Reshaping a minibinder against a crustacean MD-2-related lipid-recognition protein

The target, an MD-2-related lipid-recognition domain-containing protein from Pleocyemata: MRILLFLLLASYVSATVFQDCGSVGSDVTFIVEGCDVPPCLLQRGTIIPTIIDFIPSANSDTLTNAITGNLGGIDVPWPGMDPDACHFTTCPITAGTKTHWEMPVEILAEYPEISTVVTFKLLDSSGASQSCILMPVTLV

The starting binder, three helices in 65 residues: QPEFTDDYLENYGREVQEETSLEENLENLIKLVEAVAKSGKLHPKNKEEFLKAYLELREKIKKEQ

Folding the sequences together gives this model.
């Protein structure tokens, strides 16, 4: 009964709906805490936990965060992004073995209000997007 | 619930861009970078990409004028 209760509580943390933009990895899932259906409203002055799970299609000693928002047709990197995704998962990644990536995204209180489409890519050592996620956001 | 297809996300991006001028987009880019830089959280590896985005947006504004 207690194990079943934990599973029910865990099921309230549902995956965020997103558009795949060409992931070469498989079984990609995406969670933005507090967001079920985009546009995700990201509160300024908070830290938003984000999770990507995927199964790599190739071995890689490295993994790179490439997180961008579109402003006026130009892809702008998230300025606070740590480009080394190995800080948020275990590297090397192994083909066929599920990879769990978890990163806090800090939304600074000083940020302007922006509505855009954000792209979350995890790039392997060949430059391939193991995961590629499009999601609308609004900074509030 | 909205149906998430390639058409939906493409249309959403277009509608957002049409509501915000290129000048407002440039102002937002500057504010974003300034906020992160003042907090000491601007990652050095991102600087070149910011400069590139800034120059491209400035060029788009020139062409629109």
């Amino acid at each position: 009964m207690r194990i079943l209760l934990f599973l029910l509580l865990a099921s309230y943390v549902s995956a965020t709906v997103f558009q795949d933009c060409g992931s070469v990895g498989s079984d990609v899932t995406f969670i933005v805490e507090g967001c079920d259906v985009p546009p995700c409203l990201l509160q300024r002055g908070t830290i938003i936990p984000t999770i990507i799970d995927f199964i790599p299609s190739a071995n890689s000693d490295t993994l790179t965060n490439a997180i961008t928002g579109n402003l006026g047709g130009i892809d702008v990197p998230w300025p606070g992004m740590d480009p080394d995704a190995c800080h948020f998962t275990t590297c090397p990644i192994t083909a066929g073995t599920k990879t769990h990536w978890e990163m806090p995204v800090e939304i600074l209180a000083e940020y302007p209000e922006i509505s855009t489409v954000v792209t979350f890519k995890l790039l392997d050592s060949s430059g391939a997007s193991q995961s590629c996620i499009l999601m609308p956001v609004t900074l509030v | 619930q909205p149906e998430f297809t390639d058409d939906y996300l493409e249309n959403y991006g277009r509608e957002v861009q049409e509501e915000t001028s290129l000048e407002e987009n440039l102002e937002n880019l500057i504010k974003l970078v300034e906020a992160v830089a003042k907090s000491g959280k601007l990652h050095p590896k991102n600087k070149e990409e910011f400069l590139k985005a800034y120059l491209e947006l400035r060029e788009k504004i020139k062409k629109e004028q």

The binder's first helix lies near the target's Q19, S115 and P136. Its second and third helices cover the largely nonpolar stretch from the target's L71 to P83, and the second also reaches the target's Y111 and P112. None of these binders has been made or tested; all structures and binding effects are computed. Each variant is built on the best design so far, called the template, and compared with it. Swaps always refer to the binder.

1. What would you expect L9Y with A35Q to do to binding? Probably nothing, and the template stays. In the first helix, Y9 trades the target's L134 for V17, F18 and P38, and it and its neighbors form backbone hydrogen bonds to the target's Q19. In the second helix, Q35 touches the target's E110 and Y111, as alanine does. Lost contacts at the binder's F4 and Y12 may offset the gains.

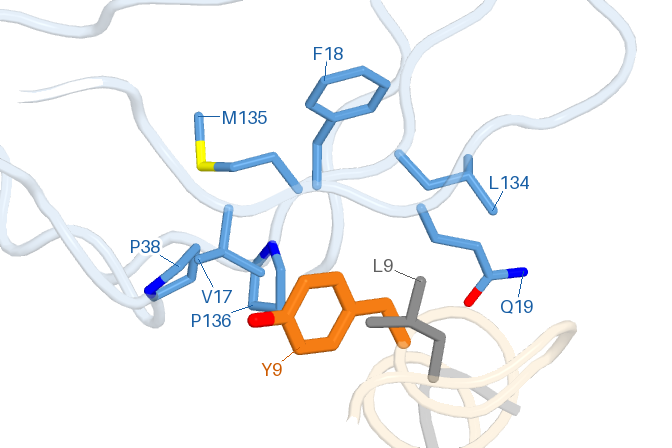
L9Y beside target V17, F18, Q19, P38 and P136, with the old side chain gray, the new one orange and target residues blue. Throughout, dashed lines are the polar contacts of just the one model drawn; the text goes by what most predictions agree on, which may be fewer bonds.

2. Which way does Y12I with F50M shift affinity? Likely neither way, so both are dropped. I12 in the first helix keeps the target's P136 but loses V117, while M50 in the third keeps the target's P77 and P79 but loses V76. Both replacements remain hydrophobic, and new contacts at the binder's Y8 and L9 may compensate for the missing rings.

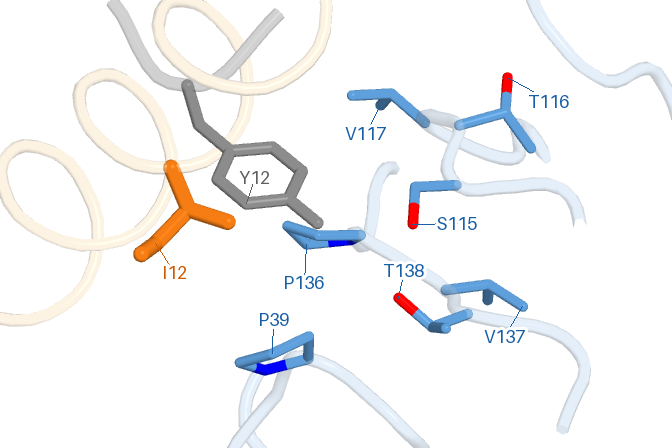
Y12I with target V117, P136 and their neighbors.

3. Is the variant with D6E and E56I a weaker or stronger partner? Neither, by prediction, and it is set aside. The longer E6, just before the first helix, turns a glancing contact with the target's Q19 into a firmer one. I56 in the third helix meets the target's I74, but so does the glutamate it replaces, so extra hydrophobicity there brings no evident gain.

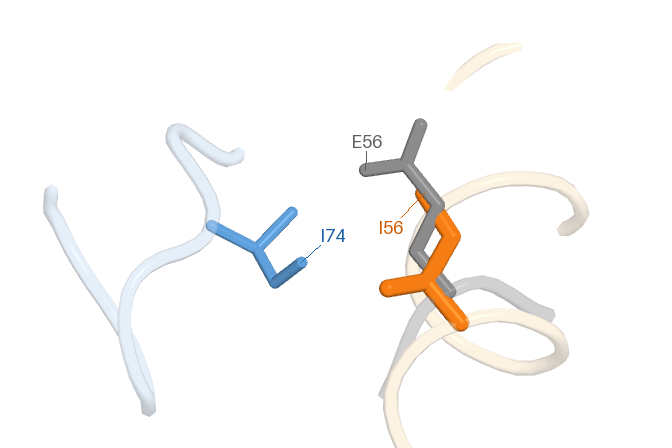
E56I with target I74.

4. Following F50Y, how does the binder compare with the template? It is predicted to bind better and becomes the template. The ring gives up the target's P79 but stays against V76 and P77, and Y50 now hydrogen bonds to the backbone of the target's P77 and W78. Tyrosine probably suits this loop because its ring covers nonpolar side chains while its hydroxyl satisfies exposed backbone. The binder's N25 also gains a bond to the target's G72 backbone.

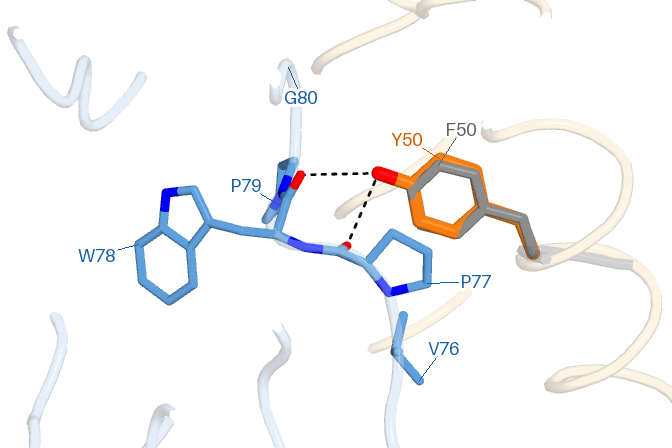
F50Y with target V76, P77, W78, P79 and G80.

5. What would L29V with E49Q do to binding strength? Probably weaken it, so neither is kept. In the second helix, leucine spans the target's L71 and V76, whereas the shorter valine reaches only V76, and the nearby N25 loses its bond to the target's G72. Q49 in the third helix retains its contact with the target's P77. A poorly filled hydrophobic patch is the likelier cause, though the swaps are not separated.

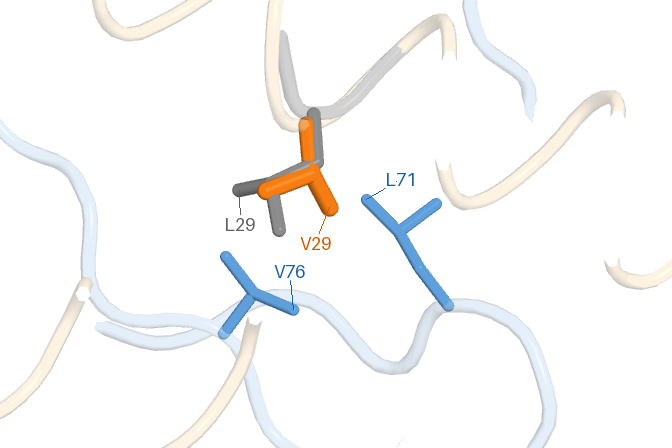
L29V with target L71 and V76.

6. In which direction do Y8K and K45S move affinity? In neither, by prediction; the template stands. Y8 in the first helix only grazes the target's P38 and P39, and K8 finds no lasting partner. Shortening K45 in the third helix leaves little of its contact with the target's P83. Both side chains seem peripheral in this template.

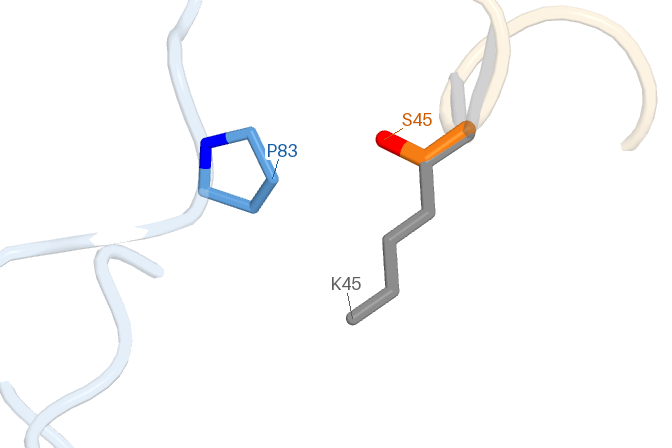
K45S with target P83.

7. Do V16I and K45H make a weaker or stronger partner? Apparently neither in the model, and they are not retained. The extra carbon of I16 in the first helix adds the target's T116 to an existing contact with S115. H45 rests on the target's P83 in place of lysine. These modest changes seem too small to matter.

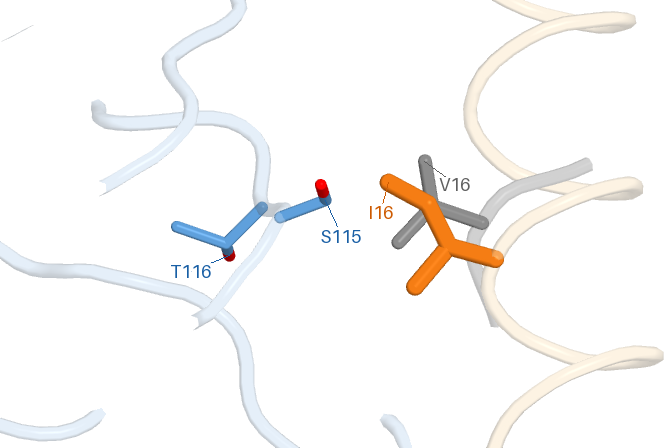
V16I with target S115 and T116.

8. After N25M, how does the binder measure up? It is predicted to bind far worse, and N25 stays. Methionine still touches the target's L71 and G72 from the second helix, but its side chain cannot replace asparagine's hydrogen bond to the G72 backbone. The binder's L22, N46 and Y50 also lose contacts. The breadth of these losses suggests that a longer, nonpolar side chain disturbs how the helices sit, beyond removing a bond.

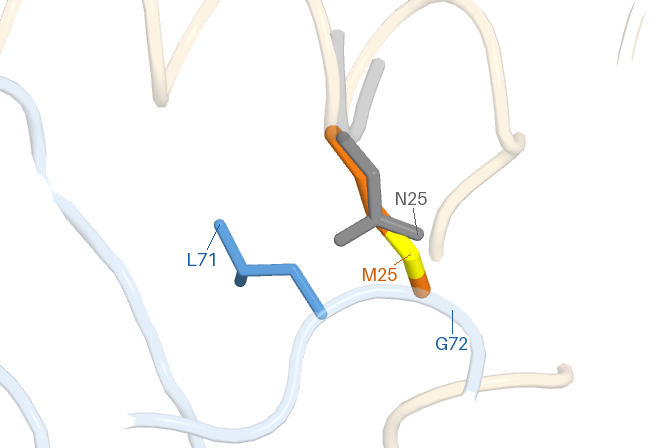
N25M with target L71 and G72.

9. What would you expect from L9Y alone? Probably stronger binding, and it is carried forward. Leucine touches the target's Q19 and P136; tyrosine adds V17, F18 and P38, and backbone bonds to Q19 form at binder positions 6, 8, 9 and 10. This anchoring may outweigh the loss of N25's hydrogen bond. Variant 1 shows similar contacts without a predicted gain, but it includes A35Q and lacks Y50, and either difference could matter.

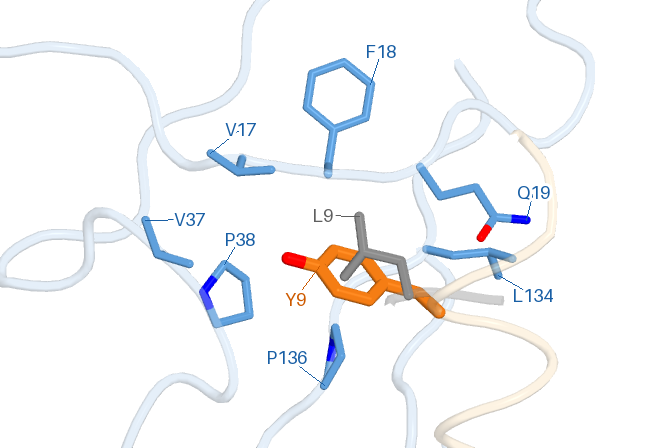
L9Y with target V17, F18, Q19, P38, L134 and P136.

10. Which way does K60E shift affinity? Likely downward, so the template keeps K60. From the third helix, lysine lies along the target's I74 and hydrogen bonds to the G72 backbone. Glutamate holds neither contact, presumably because it is shorter and cannot donate a hydrogen bond to a backbone carbonyl.

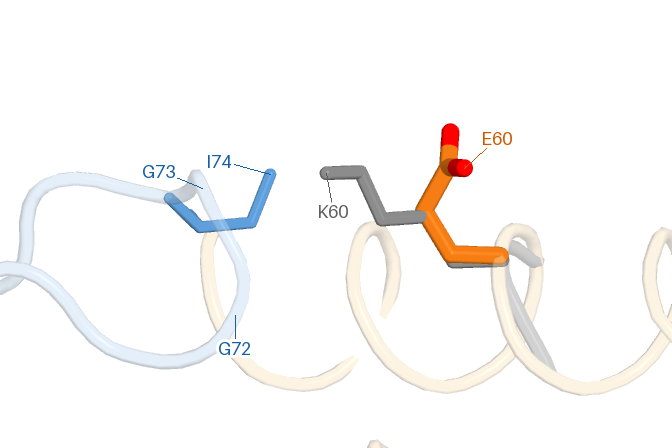
K60E with target G72, G73 and I74.

11. Is the variant with Q17M and N46S a weaker or stronger partner? Weaker, the prediction suggests, and it is discarded. In the first helix, Q17 bonds to the backbone of the target's G72 and S115, while M17 merely touches G72. In the third, S46 loses asparagine's bond to the target's M81 backbone and hardly reaches P77. The binder's Y50 also loses its bond to the target's W78. Lost backbone bonding is a plausible cause, but neither swap can be singled out.

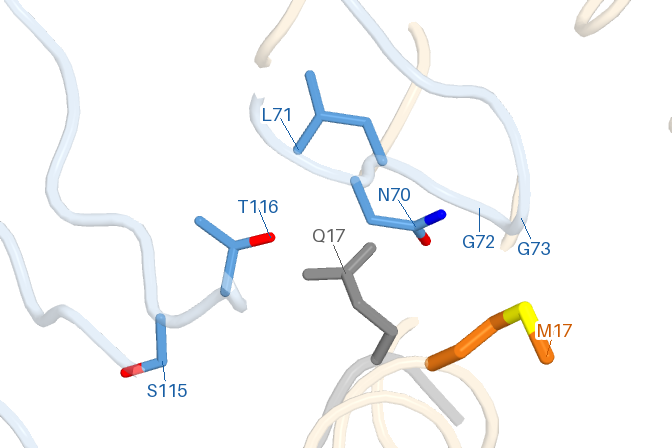
Q17M with target N70, G72, S115, T116 and their neighbors.

12. Following D7N and Q17N, how does the binder compare? It is expected to bind comparably, leaving the template in place. Position 7, just before the first helix, only brushes the target's Q19 with either residue. N17 gives up the target's S115 and T116 but keeps the G72 backbone bond and adds one to N70. The shorter amide seems to exchange partners at little cost.

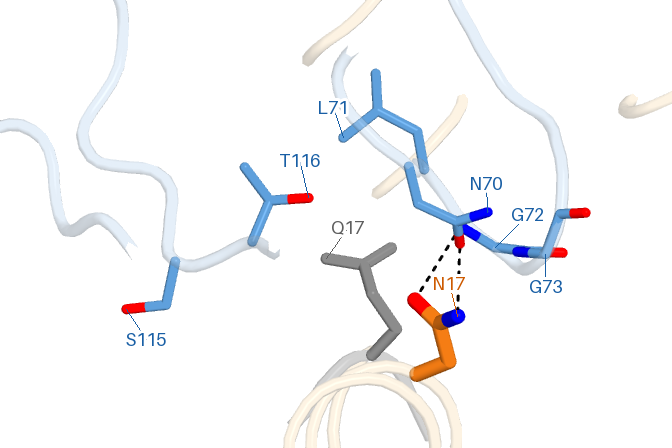
Q17N with target N70, G72, S115, T116 and their neighbors.

13. What would H43F do to binding? Probably nothing, and it is not adopted. In the loop between the second and third helices, histidine touches the target's P83, while phenylalanine spreads from G80 to P83. That stretch offers backbone and the charged D82, so a nonpolar ring may gain little from covering it.

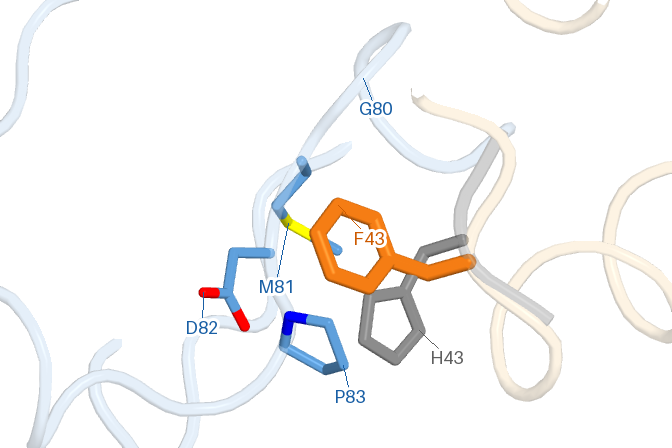
H43F with target G80, M81, D82 and P83.

14. In which direction do D7N and Y9A move affinity? Upward, by prediction, and both enter the template. N7 still only skims the target's Q19. A9 gives up the target's V17, F18 and P38, keeps P136 and the backbone bond to Q19, and gains L134. The binder's Y8 now reaches the target's P136, E10 adds a bond to Q19, and N25 regains its G72 bond, although the binder's Q17 loses its backbone partners. A small residue may let the helix settle differently while preserving the anchoring seen with tyrosine. D7N brings no predicted gain in variant 12, but its share here is unresolved.

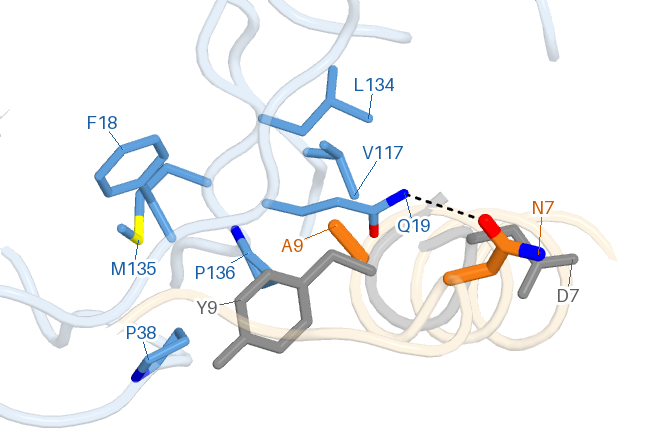
Y9A, from the variant that also carries D7N, with target F18, Q19, P38, L134 and P136.

15. Does K31T make a weaker or stronger partner? Neither, as modelled, so lysine remains. Both residues touch the target's P112 from the second helix, suggesting that this contact needs neither length nor charge. The binder's E10 loses its added bond to the target's Q19 without evident cost.

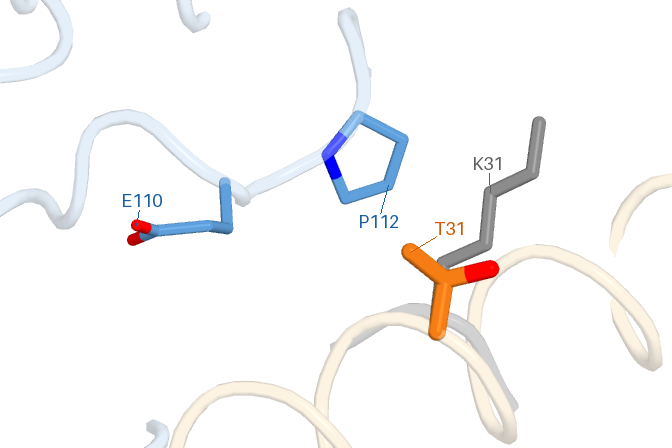
K31T with target E110 and P112.

16. After Y8W, how does the binder stand against the template? It is predicted to bind about as well, and Y8 stays. Tryptophan keeps the backbone bond to the target's Q19 and the contacts with P38 and P136, and extends over V17 and F18. The binder's Y12 loses the target's P39, perhaps cancelling the benefit of the larger ring.

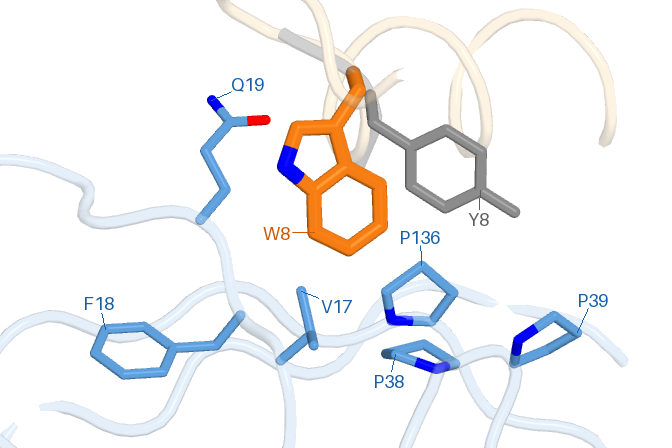
Y8W with target V17, F18, Q19, P38, P39 and P136.

17. What would you expect Y12F with K41E to do to binding? Probably nothing, and neither is kept. F12 retains the target's P39 and P136 and adds S115 and T116. In the loop after the second helix, E41 replaces a salt bridge to the target's E106 with a nearby like charge. Either that bridge contributes little or F12 offsets its loss.

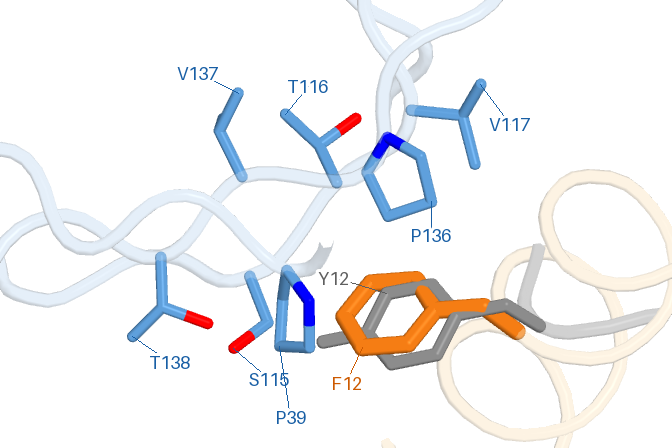
Y12F with target P39, S115, T116, P136 and their neighbors.

The best design is variant 14, which differs from the start by D7N, L9A and F50Y. It is predicted to bind far better, with a confidently modelled interface.

Its sequence: QPEFTDNYAENYGREVQEETSLEENLENLIKLVEAVAKSGKLHPKNKEEYLKAYLELREKIKKEQ

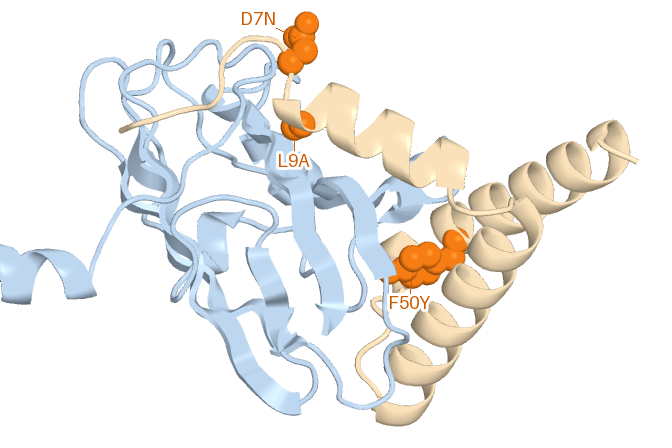
The final complex, with the target pale blue, the binder pale orange and side chains that differ from the start as orange spheres.

What does this target want from a binder? The predictions favor hydrophobic cover for the target's L71 to P79 stretch, combined with hydrogen bonds to its backbone. On the binder, that means tyrosine at 50 beside the target's P77 and W78, a compact amide at 25 beside G72, and a long donor such as lysine at 60 beside G72 and I74. Less certainly, since the evidence comes from paired swaps, they favor leucine at 29 and keeping the amides at 17 and 46 together. The binder's L32 and V36 add nonpolar contacts but are never varied.

The predictions also favor backbone bonds from binder positions 8 to 10 to the target's Q19. Position 9 supports these as either tyrosine or alanine, with alanine doing best alongside N7. Binder positions 8, 12, 16, 31, 43 and 45 appear tolerant, and added bulk alone earns no predicted gain at 8 or 43. The changes to avoid are methionine at 25, glutamate at 60 and, tentatively, shortening the side chains at 29 or 46.